Interviewer: What is the target, and where is the site?

Designer: It is a nucleoside diphosphate kinase from Verrucomicrobiota. The site is a patch of helices and loops mixing aromatic and charged side chains. All structures and outcomes here are model predictions, not experimental results.

Interviewer: The target sequence is MQKTLIIFKPDCMEKNLMGTVLARFEKAGLTLAACRMLRIDDALVRSHYAHLVNEPYFDFLSNWMKSRPVVAAVLKGENAIAKARELLGPTKSAAAPAGTIRGDFGNKEIVTYNVCHASDGEESAAAEIARFFPQEEIFA

The starting binder, a nanobody numbered sequentially along its chain, is QVQLQESGGGLVQAGGSLRLSCAASGSPVRQYFITWYRQAPGKQREWVATMPSPTKTKYASSVEGRFTLSRDNAKNTVYLQMNSLKPEDTAVYYCNLNDGKTSYWGQGTQVTVSS

Would Pro52Leu and Lys58Trp in CDR2, with Gly100Tyr in CDR3, improve the design?

Designer: No, the prediction is a setback. The binder's Tyr100 reaches target Leu52, Tyr57, Leu61 and Thr112, and its new leucine adds contact with Ile110 and Val111. But Trp58 trades a salt bridge to target Asp59 for contact with Phe60, which binder Phe33 and Ser53 no longer touch. The added bulk may displace useful contacts. The starting design remains the parent sequence, the best so far.

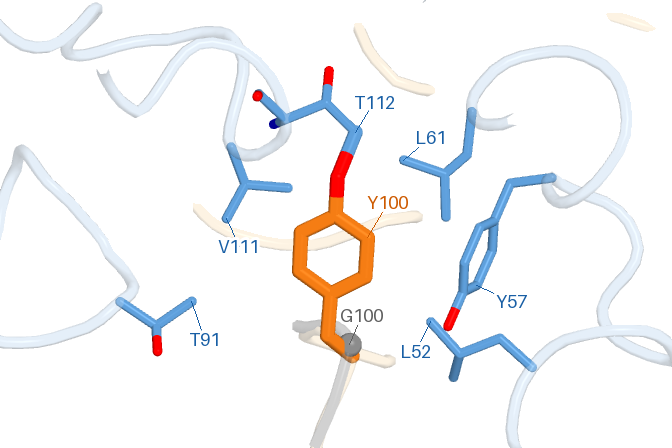
Gly100Tyr near target Leu52, Tyr57 and Thr112, with the old residue gray, the new one orange and the target blue. These views use one predicted model apiece and draw its polar contacts as dashes; some don't hold up in repeat predictions, and the text doesn't count them.

Interviewer: Are Arg30Ile in CDR1 and Asn98Glu in CDR3 neutral for binding?

Designer: No, they are predicted to be highly detrimental. In the parent, Arg30 lies against target Glu109 and Asn98 hydrogen-bonds to target Tyr57. The variant has no reliable docking position, so either the lost positive charge or the longer glutamate could be responsible.

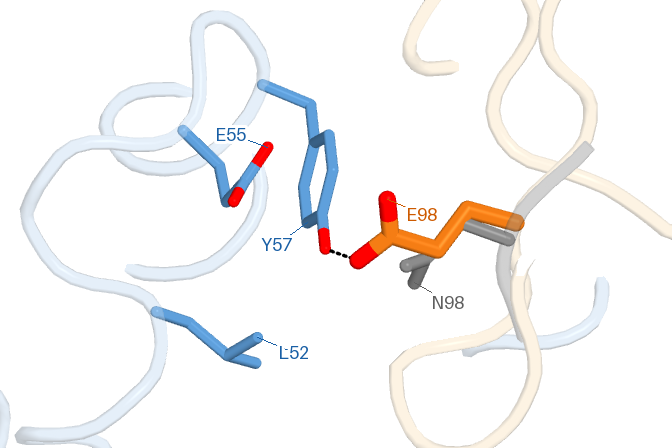
Asn98Glu near target Leu52, Glu55 and Tyr57.

Interviewer: Do Gln31Asn and Tyr32Ser in CDR1, with Lys101Glu in CDR3, reduce affinity?

Designer: No, predicted affinity rises. Gln31 rested on target Lys92 and Ala94, whereas the shorter Asn31 hydrogen-bonds to the target backbone at Ser93, Ala94, Asn107 and Ile110. Ser32 hydrogen-bonds to Lys92, which tyrosine only leaned on. Lys101 faced the like charge of target Arg85, while Glu101 forms a salt bridge with it and a hydrogen bond to Thr91. Any of these could contribute, and all enter the parent sequence.

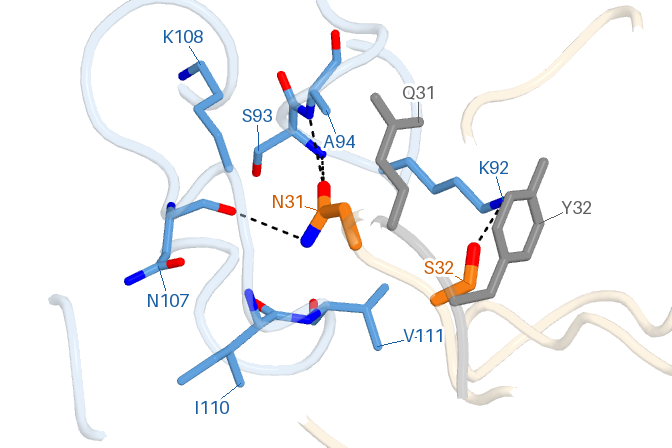
Gln31Asn and Tyr32Ser near target Lys92, Ser93, Ala94 and Asn107.

Interviewer: Does Asn98Leu alone push affinity up or down?

Designer: Sharply down, in the prediction, and no dependable pose emerges. Asn98 still touches target Tyr57 in this parent, though its hydrogen bond went in the previous step. Leucine is similar in size, so I infer that this spot prefers a polar group.

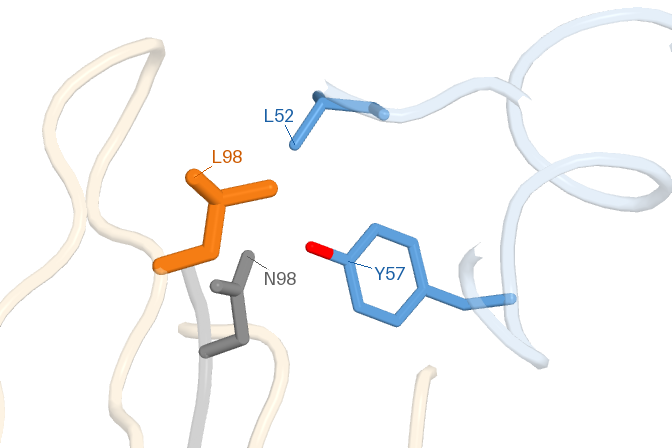
Asn98Leu near target Leu52 and Tyr57.

Interviewer: Would swapping the parent for a variant with Ser27Gly in CDR1 and Asn98Asp help?

Designer: Yes, it is a predicted improvement. Gly27 gives up serine's hydrogen bond to target Lys92, but Asp98 restores the one to Tyr57, despite the nearby negative charge of target Glu55. A short hydrogen-bond acceptor plausibly suits the tyrosine hydroxyl, although glycine's flexibility may also matter. Both mutations are carried forward.

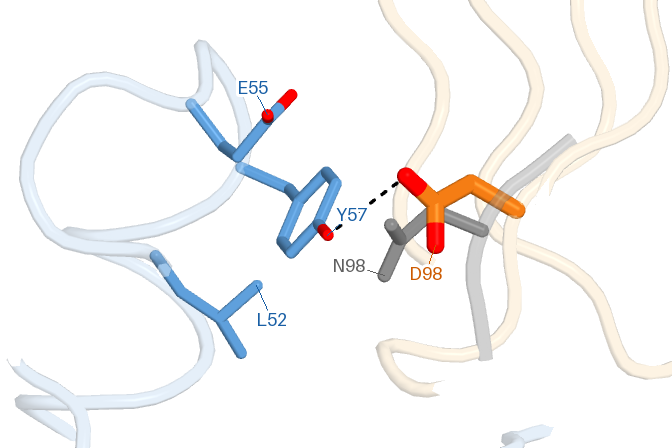
Asn98Asp near target Leu52, Glu55 and Tyr57.

Interviewer: Is the combination of Arg30Tyr, Asn31Met and, in CDR3, Asp99Ile neutral?

Designer: No, it is computed to be very harmful, leaving the binder's placement uncertain. Tyrosine cannot keep the salt bridge Arg30 now makes with target Glu109, and methionine lacks the amide that Asn31 offers the target backbone. Isoleucine removes a negative charge beside target Lys92. I cannot separate those effects.

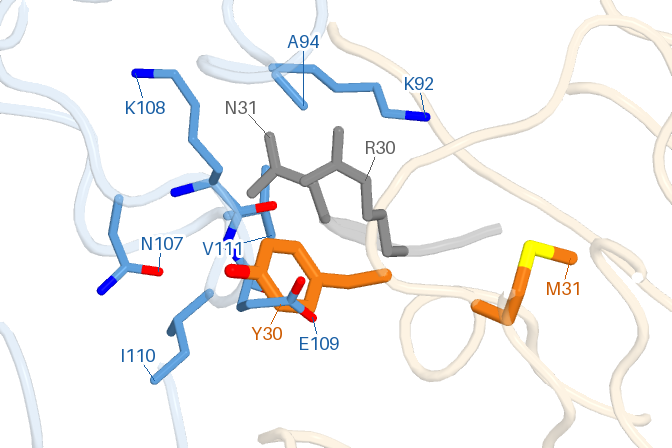
Asn31Met and Arg30Tyr overlaid on the parent's pose, near target Ala94, Asn107 and Glu109.

Interviewer: Do Arg30Gln and Thr35Ala in CDR1, with Asp99Trp, weaken binding?

Designer: Yes, predicted affinity falls steeply, with no trustworthy pose. Thr35 only grazes target Pro56, so I suspect the other mutations more. Glutamine lacks the charge to pair with Glu109, and tryptophan may be too large where Asp99 meets target Thr91 and Lys92.

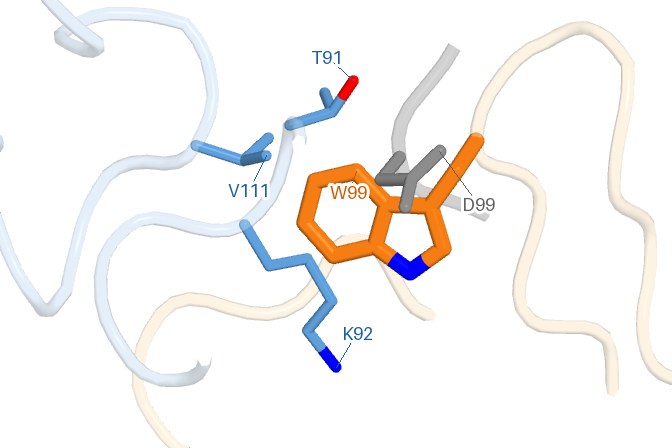
Asp99Trp overlaid on the parent's pose, near target Thr91, Lys92 and Val111.

Interviewer: Which way do Pro54Val in CDR2, Gly100Ala and Glu101Asp move affinity?

Designer: Far down, according to the model, which cannot place this variant confidently. Pro54 rests on target Ile110, and Gly100 skims His51, Leu52 and Tyr57. Replacing proline and glycine may reshape the binder's loops, while aspartate may be too short to reach target Arg85.

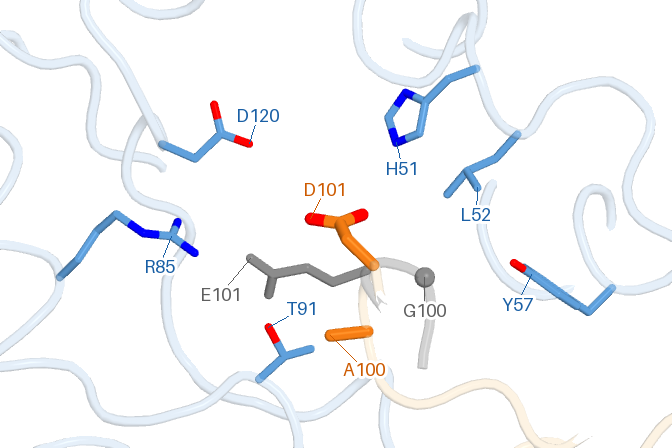
Glu101Asp and Gly100Ala overlaid on the parent's pose, near target His51, Tyr57, Arg85 and Thr91.

Interviewer: Would Ser32Tyr with Asp98Phe improve on the parent sequence?

Designer: No, that is a large predicted setback. Phe98 touches target Leu52 and Tyr57 but has no hydrogen bond to offer. Tyr32 loses serine's bond to Lys92. Binder Pro28 also loses its backbone bond to Lys92, and Asn31 its bonds to Ser93 and Ala94, suggesting that bulk unsettles CDR1.

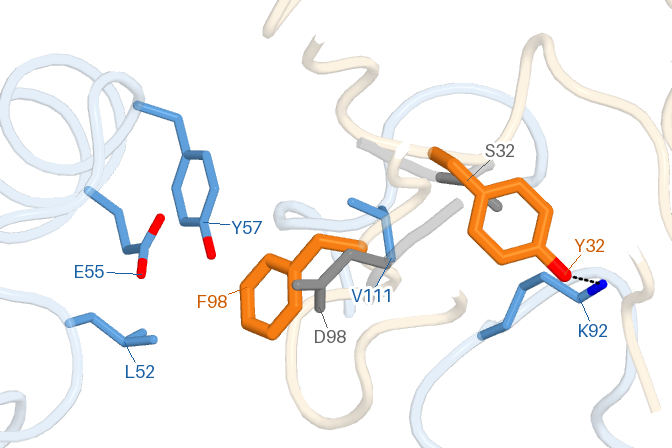
Asp98Phe and Ser32Tyr near target Leu52, Tyr57 and Lys92.

Interviewer: Do Asn31Glu, Pro54Ile and Asp98Ile leave binding unchanged?

Designer: No, they look strongly detrimental in the model, and no clear pose results. Unlike asparagine, a charged glutamate cannot donate hydrogen bonds to the target backbone. Ile98 cannot hydrogen-bond to target Tyr57, and Ile54 removes the rigid proline beside Ile110. Each is a possible cause.

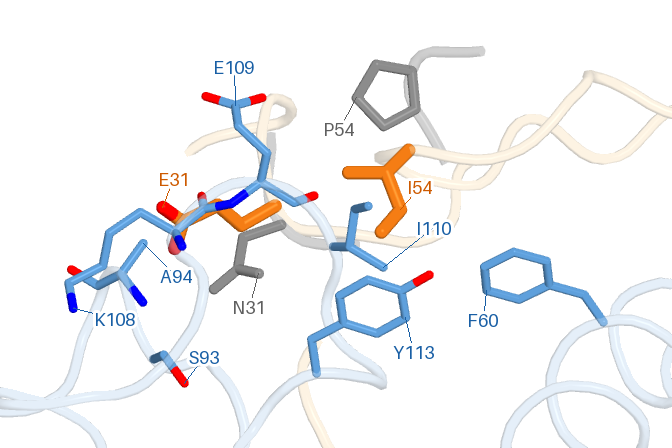
Asn31Glu and Pro54Ile overlaid on the parent's pose, near target Ser93, Ala94, Glu109 and Ile110.

Interviewer: Do Val29Ile in CDR1, Asn31Gln and Glu101Lys lower affinity?

Designer: Yes, the predicted drop is large. Neither valine nor isoleucine at 29 makes lasting target contact. Gln31 keeps only a touch on target Ala94, and Lys101 loses the links to Arg85 and Thr91. The binder's framework Arg71 also loses its salt bridge to Glu109.

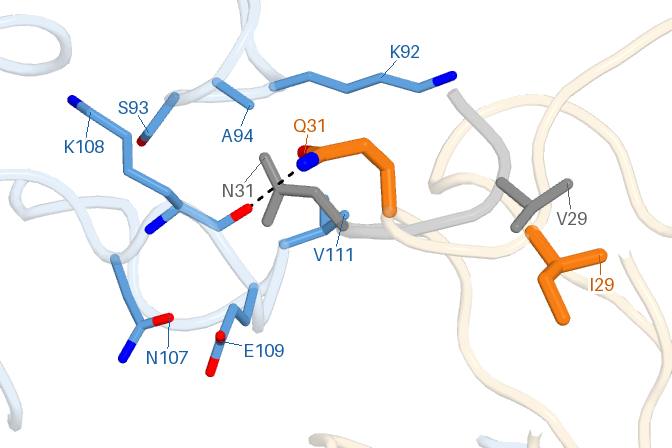
Asn31Gln and Val29Ile near target Lys92, Ala94, Asn107 and Glu109.

Interviewer: Do Asn31Gln, Asp98Phe and Glu101Lys together send affinity up or down?

Designer: Down by a wide margin, as modelled. Here Gln31 keeps bonds to the target backbone at Ala94 and Asn107, so glutamine can partly stand in. But Phe98 loses the hydrogen bond to Tyr57 and Lys101 sits near Arg85, where repulsion probably adds to the damage.

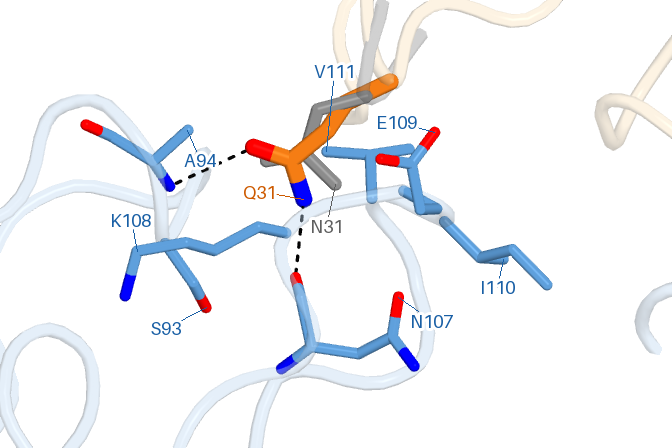
Asn31Gln near target Ser93, Ala94, Asn107 and Val111.

Interviewer: Would Pro52Leu by itself give us a better binder?

Designer: Yes, the model predicts an improvement. Proline touched target Phe60, while leucine reaches both Phe60 and Tyr57. Covering those rings with a hydrophobic side chain apparently outweighs some losses, including binder Tyr37's hydrogen bond to target Glu55. The first step's setback may therefore reflect the accompanying mutations or the different parent. Leucine joins the parent sequence.

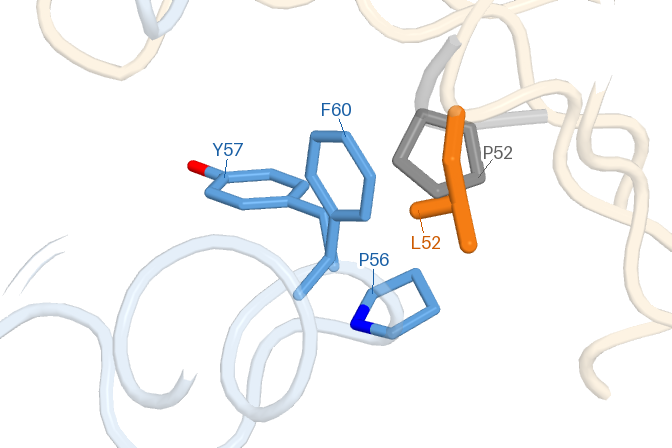
Pro52Leu near target Pro56, Tyr57 and Phe60.

Interviewer: Are Pro28Leu in CDR1, Thr50Asn in CDR2 and Asp99Trp neutral?

Designer: No, they are predicted to do serious harm, and the pose becomes unreliable. Pro28 may hold its backbone in position to bond with target Lys92, whereas Thr50 hardly meets Pro56. Tryptophan again replaces the small aspartate beside Thr91 and Lys92, though never in isolation.

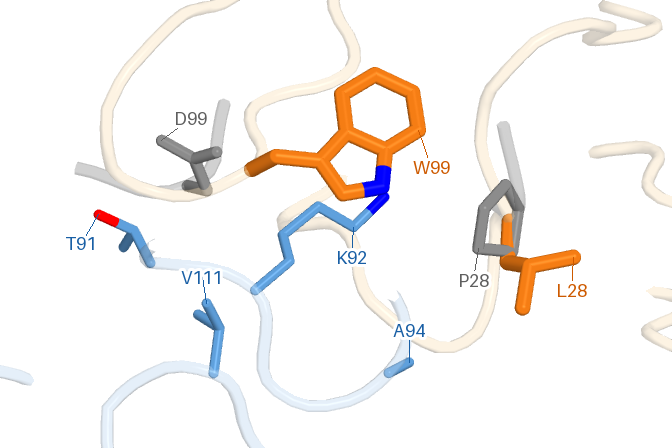
Asp99Trp and Pro28Leu overlaid on the parent's pose, near target Thr91, Lys92 and Ala94.

Interviewer: Do Ser32Tyr and Glu101Lys reduce affinity?

Designer: Yes, predicted affinity decreases greatly. Lys101 replaces the salt bridge to target Arg85 with a like-charge encounter. Tyr32 leans on Lys92 without hydrogen-bonding, and Pro28 and Asn31 lose the same bonds as with the earlier Ser32Tyr variant. That repetition suggests tyrosine disturbs its neighbors.

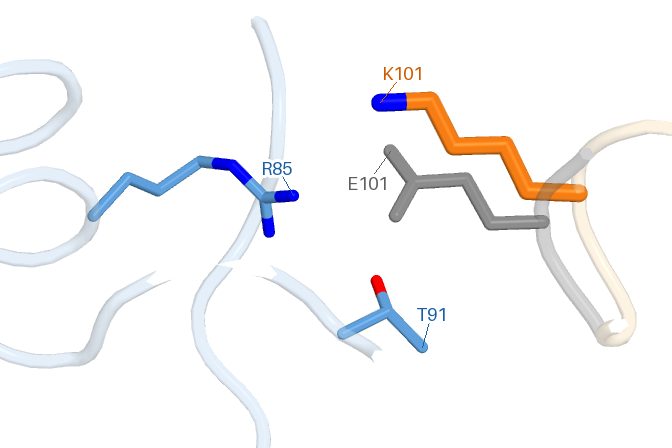
Glu101Lys near target Arg85 and Thr91.

Interviewer: Which design is best overall?

Designer: The one carrying Ser27Gly, Gln31Asn, Tyr32Ser, Pro52Leu, Asn98Asp and Lys101Glu. It is predicted to be far better than the start, with a confidently modelled interface.

Its sequence is QVQLQESGGGLVQAGGSLRLSCAASGGPVRNSFITWYRQAPGKQREWVATMLSPTKTKYASSVEGRFTLSRDNAKNTVYLQMNSLKPEDTAVYYCNLDDGETSYWGQGTQVTVSS

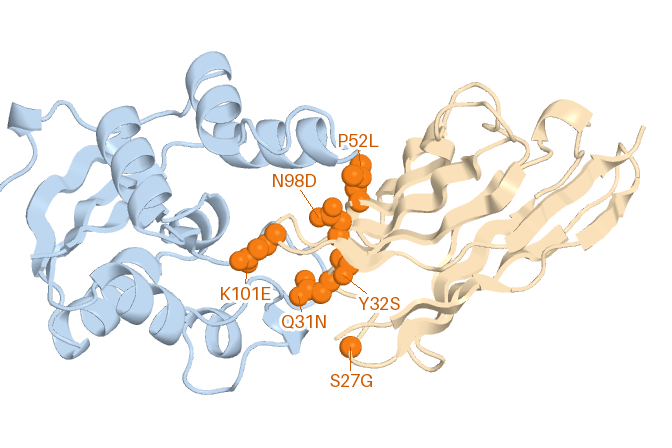
The whole final complex, with the target pale blue, the binder pale orange and side chains that differ from the start as orange spheres.

Interviewer: What does this target want from a binder?

Designer: The predictions favor short polar side chains in CDR1, with Asn31 bonding to the target backbone and Ser32 to Lys92. They favor hydrophobic Phe33 and Leu52 against the target's Tyr57 and Phe60, and a short acceptor, Asp98, for Tyr57's hydroxyl. Charges should be complementary, with binder Arg30 and Arg71 facing Glu109, and Glu101 facing Arg85.

They disfavor hydrophobic residues at binder position 98, bulk at 32 or 99, and lysine at 101. Only Pro52Leu and Asn98Leu appear alone, so the other preferences are inferred from combinations.